Client: The target is a BON domain-containing protein from Cyanophyceae: MTYSLLNTIPPERIGLNGEYDHSGLAKRVSQAFQAHFSIQDLEGLRVKQRGKVVILMGNVRSSELLNQLKTIALGIEGAINVETYGIRFR

The starting binder is a nanobody: QVQLQESGGGLVQAGGSLRLSCAASGNISSIFLMGWYRQAPGKERELVASIFRSGKTLYADSVKGRFTISRDNAKNTVYLQMNSLKPEDTAVYYCAALKLGPKGNSASDPGLWDYWGQGTQVTVSS

Structure prediction before any mutation:
Amino acid sequence: MTYSLLNTIPPERIGLNGEYDHSGLAKRVSQAFQAHFSIQDLEGLRVKQRGKVVILMGNVRSSELLNQLKTIALGIEGAINVETYGIRFR
Amino acid sequence: QVQLQESGGGLVQAGGSLRLSCAASGNISSIFLMGWYRQAPGKERELVASIFRSGKTLYADSVKGRFTISRDNAKNTVYLQMNSLKPEDTAVYYCAALKLGPKGNSASDPGLWDYWGQGTQVTVSS
């Protein structure tokens, strides 16, 4: 099927190049983080998704940085919520 | 570079309405997030409302149900419709924008927002 206007990709499954990607939301969130923050700020941070929920895990240096990360993640198309239970401040 | 110009401020009686505008110009193609902040005398600047490129909106609890943020993409303008105004809403209102992408030579400002407007005064009399 070369044309399928009825088979649109769900927003959370849109990959970096517009293709279907099961982890598309998480990858687009990671791309936005890399565009905005330094490598040092992102060291030890992992981005996952569970459907439309972005999951941030690992190390973040401060609550201020975490709030900025959550704000950006929430604005990525397909995200409805951001979970941070797996974050440690280091 | 992005330039932000606020307009629409002024004096209004309590219970009244105002609509603020923030026109963006310059290199605006990758603006990710725009928002309104306000600062009353002697207080810290606080977030009022923001709108993502996706159209998703966020509001401070103090303005929910009274203020509405919206965007006109053709005019590159974000609006803040302020209804049921109270004296406590008196402040200078600032437009801000975040652009995703390279931050130039260095990121000297550790905050979220890359660009700020000059501000527009809103005064609500009782």

Where do they meet?

Consultant: On a largely helical surface. The binder's CDR1 and CDR2 cover the target between T71 and A79, while CDR3 reaches target H36, Q68, T71 and I72. Numbering is sequential along each chain. All structures here, and all gains and losses, are computed rather than measured.

Client: Trial 1 makes F52->Y, L98->V and K103->M in the binder. F52 rests on target T71 and G75, L98 on target H36 and I72, and K103 on H36. Is predicted binding better or worse?

Consultant: Far worse, with no reliable binding pose. The added hydroxyl, shorter hydrophobe or lost charge could each be responsible.

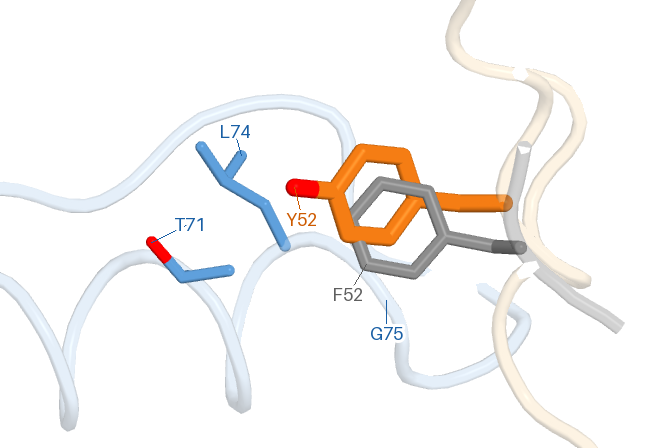
F52->Y, with the old side chain gray, the new one orange, and target T71, L74 and G75 blue. The close-ups each come from a single predicted structure, whose polar contacts are dashed; the discussion ignores those that don't recur across predictions.

Client: Trial 2 pairs K56->E with L98->F. K56 hydrogen-bonds to the target backbone at L74 and A79; L98 touches target H36 and I72. Is affinity left intact?

Consultant: No, predicted affinity drops sharply, and the pose is uncertain. Glutamate cannot donate hydrogen bonds to backbone carbonyls, and phenylalanine may crowd its neighbours.

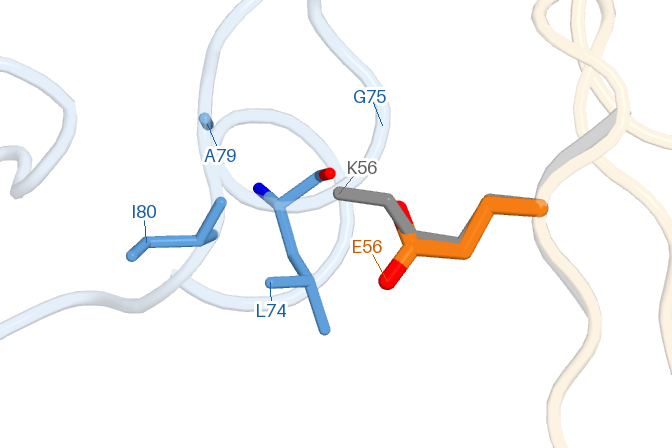
K56->E, overlaid on the earlier pose, with target L74, G75, A79 and I80.

Client: Trial 3, K56->N and K103->T, replaces the lysines meeting the target's backbone and its H36. How does it compare with the best design so far?

Consultant: It is predicted to bind much worse, without a dependable pose. Both replacements are polar, but may lack the necessary reach or charge.

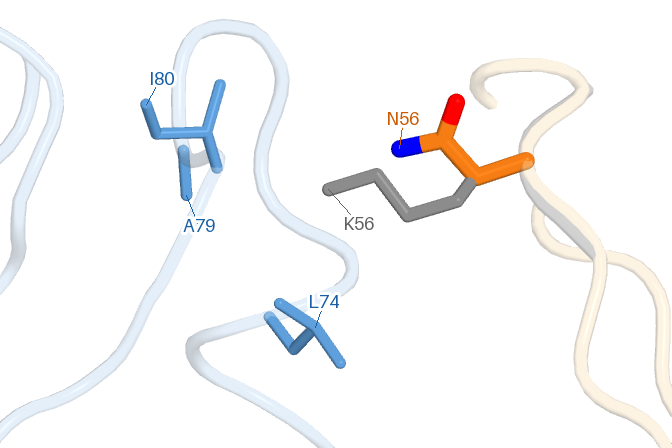
K56->N on the earlier pose, with target L74, A79 and I80.

Client: Trial 4 has F52->L, over target T71 and G75, and G111->S, where glycine grazes target Q68. Would that be an upgrade?

Consultant: No, a large predicted downgrade, with no clear placement. Target G75 has no side chain, leaving a flat patch that may suit a ring better than leucine. Serine could also restrict CDR3.

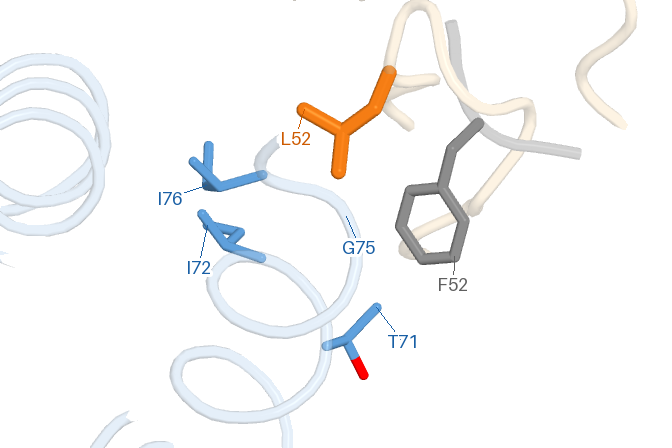
F52->L with target T71, I72, G75 and I76.

Client: Trial 5 combines F32->N, F52->Q and G101->M. F32 covers target I72, G75 and I76, F52 covers target T71 and G75, and G101 brushes target A35. Describe the change in predicted affinity.

Consultant: It falls steeply, and no convincing complex emerges. Replacing two rings with amides probably strips away hydrophobic packing, though methionine may contribute.

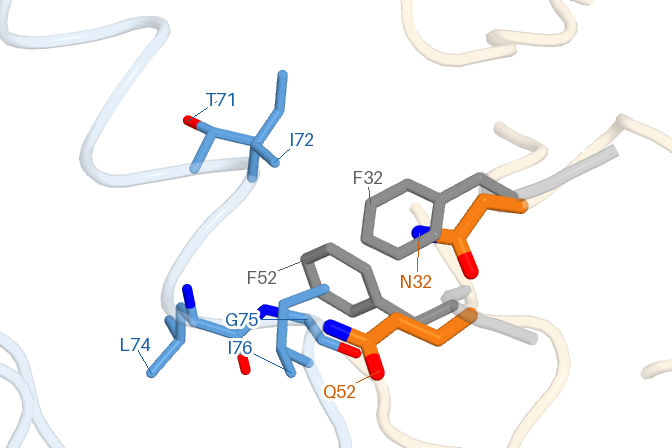
F52->Q and F32->N on the earlier pose, with target T71, I72, L74, G75 and I76.

Client: Trial 6 is K56->L, L98->N and G101->R. The originals respectively bond to the target backbone, lie against its H36 and I72, and skim its A35. Better or worse?

Consultant: Far worse in prediction, with the pose unresolved. Leucine cannot make lysine's side-chain bonds, and asparagine probably suits target I72 poorly.

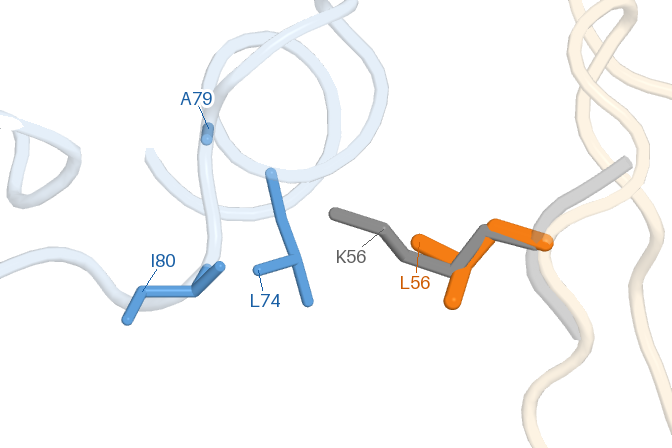
K56->L on the earlier pose, with target L74, A79 and I80.

Client: Trial 7 makes L33->A and D114->E, at residues that only graze target T71 and H36, respectively. Does affinity survive?

Consultant: No, computed affinity drops greatly, leaving no trustworthy pose. Such slight contacts don't explain the loss.

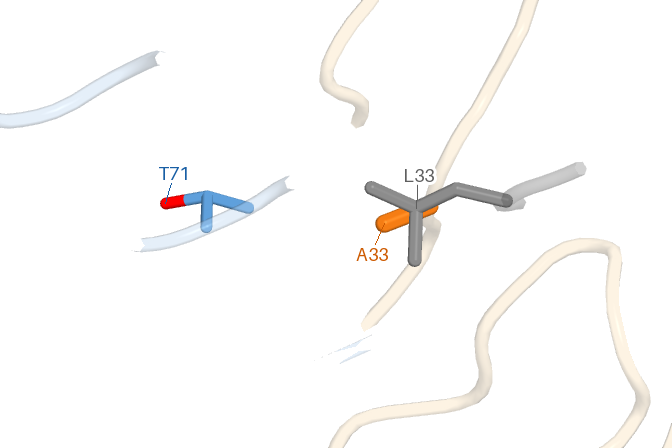
L33->A with target T71.

Client: Trial 8 brings K56->V, at the lysine bonding to target L74 and A79, and L100->Y, at a leucine against target H36. How does it compare?

Consultant: It is expected to bind worse, and its placement is doubtful. Valine forfeits the side-chain bonds, and tyrosine may be too bulky. The starting sequence remains the best design so far.

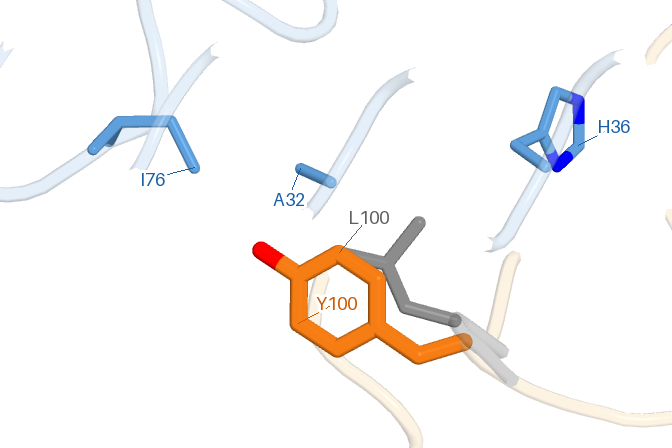
L100->Y on the earlier pose, with target A32, H36 and I76.

Client: Trial 9 swaps in P102->V and P110->E. P102 brushes target A35, and P110 has no lasting contact. Is that an upgrade?

Consultant: Yes, a large predicted upgrade, and both mutations carry forward. V102's backbone hydrogen-bonds to target H36, while E110 makes no stable contact. Binder K103 gains bonds to the target backbone at Q34 and F37, and binder N105's backbone bonds to target Q68. Removing proline frees a backbone NH and relaxes the chain, which may let CDR3 settle onto the target. Neither mutation is tested alone.

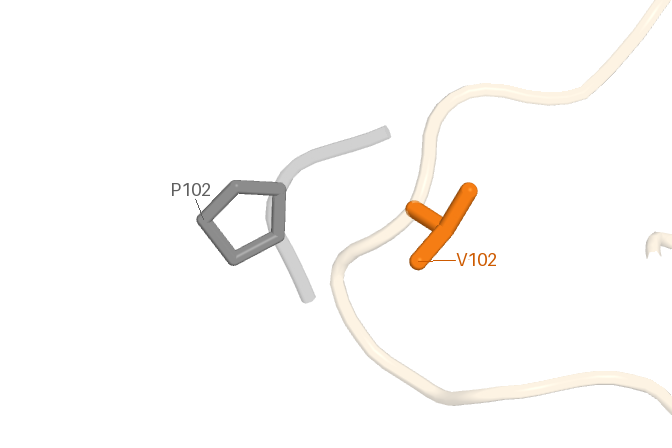
P102->V, with the old binder overlaid on the new pose.

Client: Trial 10 applies V102->P, K103->G and D109->V to that design. V102 bonds to target H36, K103 to target Q34 and F37, and D109 to target N67. How does predicted affinity change?

Consultant: It falls a long way. Positions 102 and 103 lose steady contact, and V109 just grazes target Q68. That fits proline hindering the loop, but losing the lysine or aspartate bonds could also explain it.

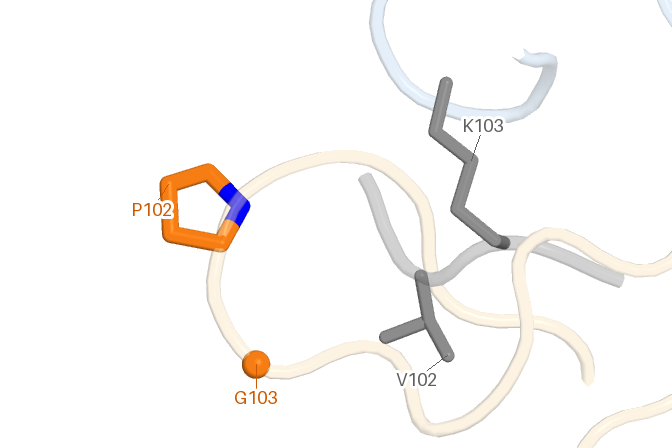
K103->G and V102->P, with the old binder overlaid on the new pose.

Client: Trial 11 uses L58->H, V102->A and K103->Y. L58 leans on target L74; the other two hold the target around H36. Better or worse?

Consultant: Much worse, the prediction says, with no credible pose. Alanine keeps a backbone NH, so suspicion falls more on losing lysine's bonds or putting polar histidine against target L74.

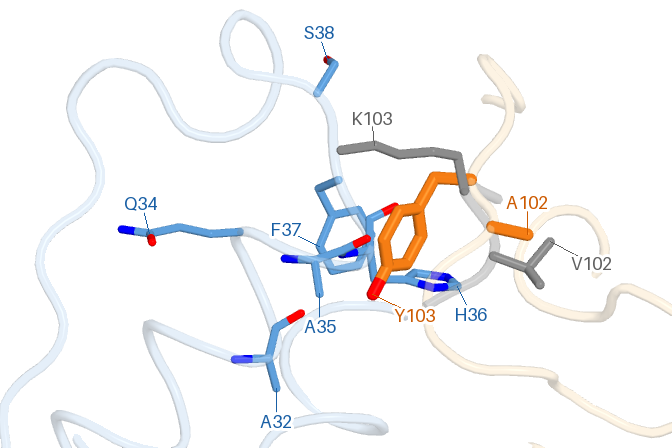
K103->Y and V102->A on the earlier pose, with target A32, Q34, A35, H36, F37 and S38.

Client: Trial 12 is K56->M and S108->Y. K56 bonds to target L74 and A79, and S108's backbone to target Q68. Is affinity preserved?

Consultant: No, modelled affinity drops heavily, and the placement is unreliable. Methionine offers similar length without a donor, suggesting that reach is insufficient, although tyrosine could instead disrupt CDR3.

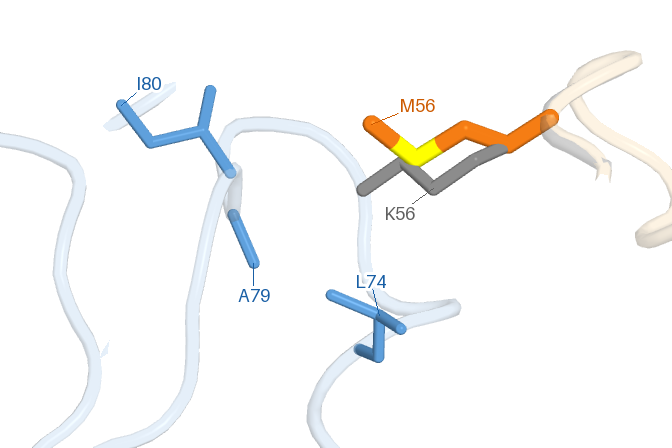
K56->M on the earlier pose, with target L74, A79 and I80.

Client: Trial 13 makes F32->N, K103->R and S108->N. The originals meet the target around G75, H36 and Q68, respectively. How does binding compare?

Consultant: It is predicted to be far weaker, with no settled pose. Arginine keeps the charge, so the missing F32 ring is a plausible cause, though unproven.

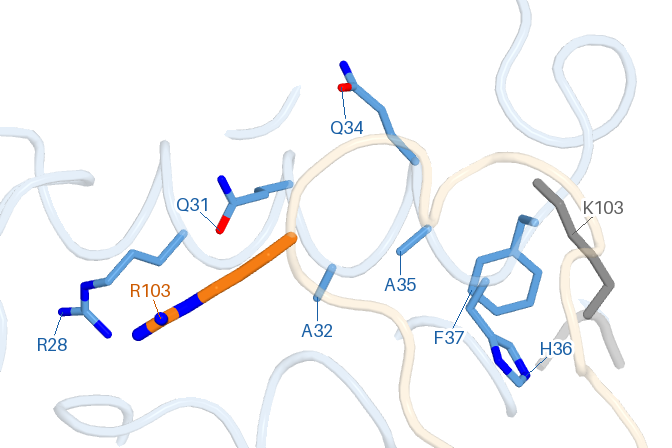
K103->R on the earlier pose, with target residues including Q34, H36 and F37.

Client: Trial 14 has I31->L, K56->R and D109->P. I31 lacks steady contact, K56 bonds to target L74 and A79, and D109 to target N67. An upgrade?

Consultant: Yes, a predicted upgrade, and all three carry forward. R56 keeps the backbone bonds and the packing against target L74, and adds target I80. P109 rests on target E64, while L31 still lacks steady contact. Binder L98 regains target H36, but binder N105 loses its bond to target Q68, and binder L112 leaves target T71. Arginine's longer, broader donor group may help, though the credit cannot be divided.

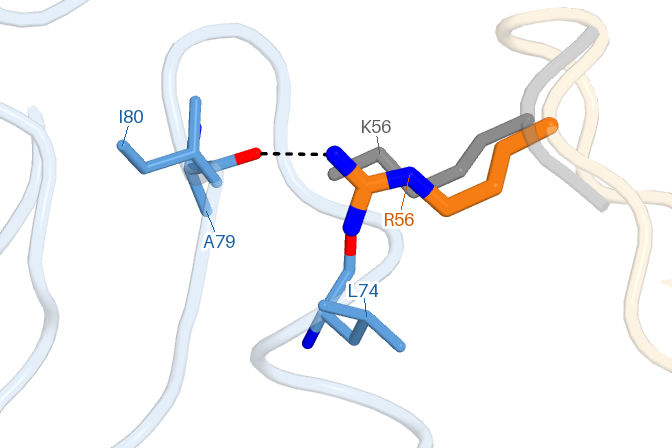
K56->R with target L74, A79 and I80.

Client: Trial 15 tries F52->M and L100->I. F52 now covers target T71, L74 and G75, and L100 touches target A32. What happens to predicted affinity?

Consultant: It falls markedly, and the binder sits differently. M52 lies on target I72 and G75, while I100 skims target R28. A flexible chain may replace the ring poorly, or isoleucine's branching may shift CDR3.

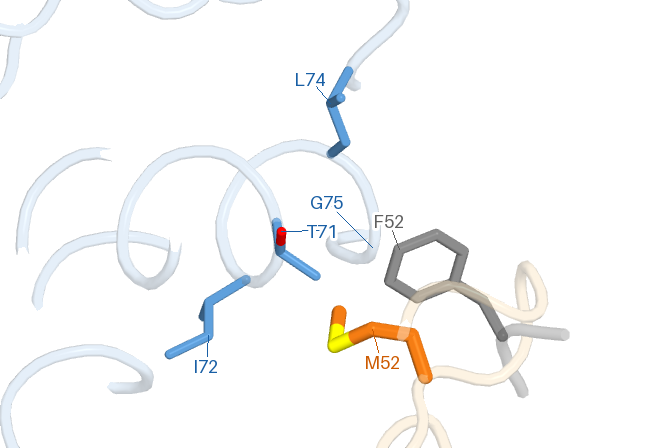
F52->M with target T71, I72, L74 and G75.

Client: Trial 16 pairs L33->H with G104->Y. L33 lightly touches target T71, and G104 bonds backbone to backbone with target H36. Better or worse?

Consultant: Far worse as modelled, with no reliable pose. The loop may need glycine's flexibility to approach target H36, though histidine could also be at fault.

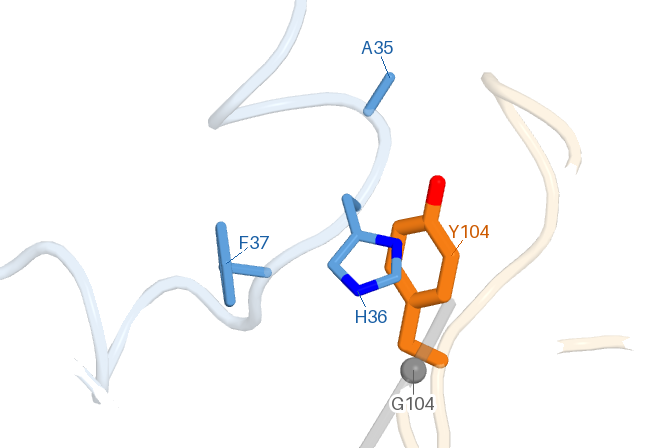
G104->Y on the earlier pose, with target A35, H36 and F37.

Client: Which design is best overall?

Consultant: The one from trial 14, predicted to bind far better than the start, with a confidently modelled interface. It carries I31->L, K56->R, P102->V, D109->P and P110->E: QVQLQESGGGLVQAGGSLRLSCAASGNISSLFLMGWYRQAPGKERELVASIFRSGRTLYADSVKGRFTISRDNAKNTVYLQMNSLKPEDTAVYYCAALKLGVKGNSASPEGLWDYWGQGTQVTVSS

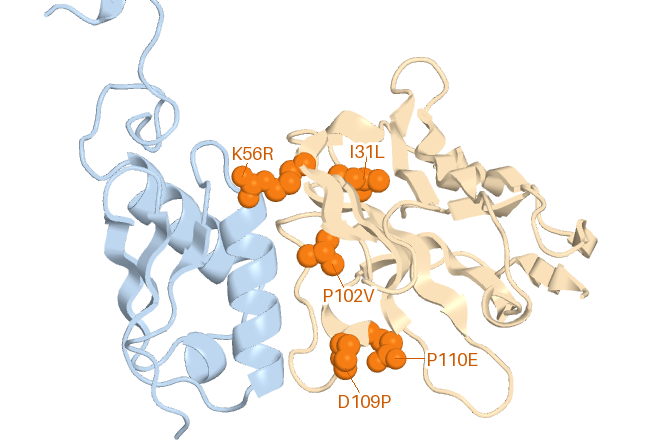
The final complex, with the target pale blue, the binder pale orange and side chains changed from the start as orange spheres.

Client: What does this target want from a binder?

Consultant: The predictions favor hydrophobic cover over target T71 to I76, from phenylalanines at binder positions 32 and 52 and leucines at 58, 98 and 112. They also favor long, positive donors reaching the target backbone: arginine or lysine at 56, and lysine at 103. In CDR3, they favor valine at 102 and glycine at 104 near target H36, with S106 bonding to target D41 and S108's backbone to target Q68.

They disfavor short, neutral or acidic residues at 56, polar replacements in the hydrophobic patch, restoring proline at 102, and replacing binder F52 or L33. Every trial changes several residues, so each single-position preference remains an inference.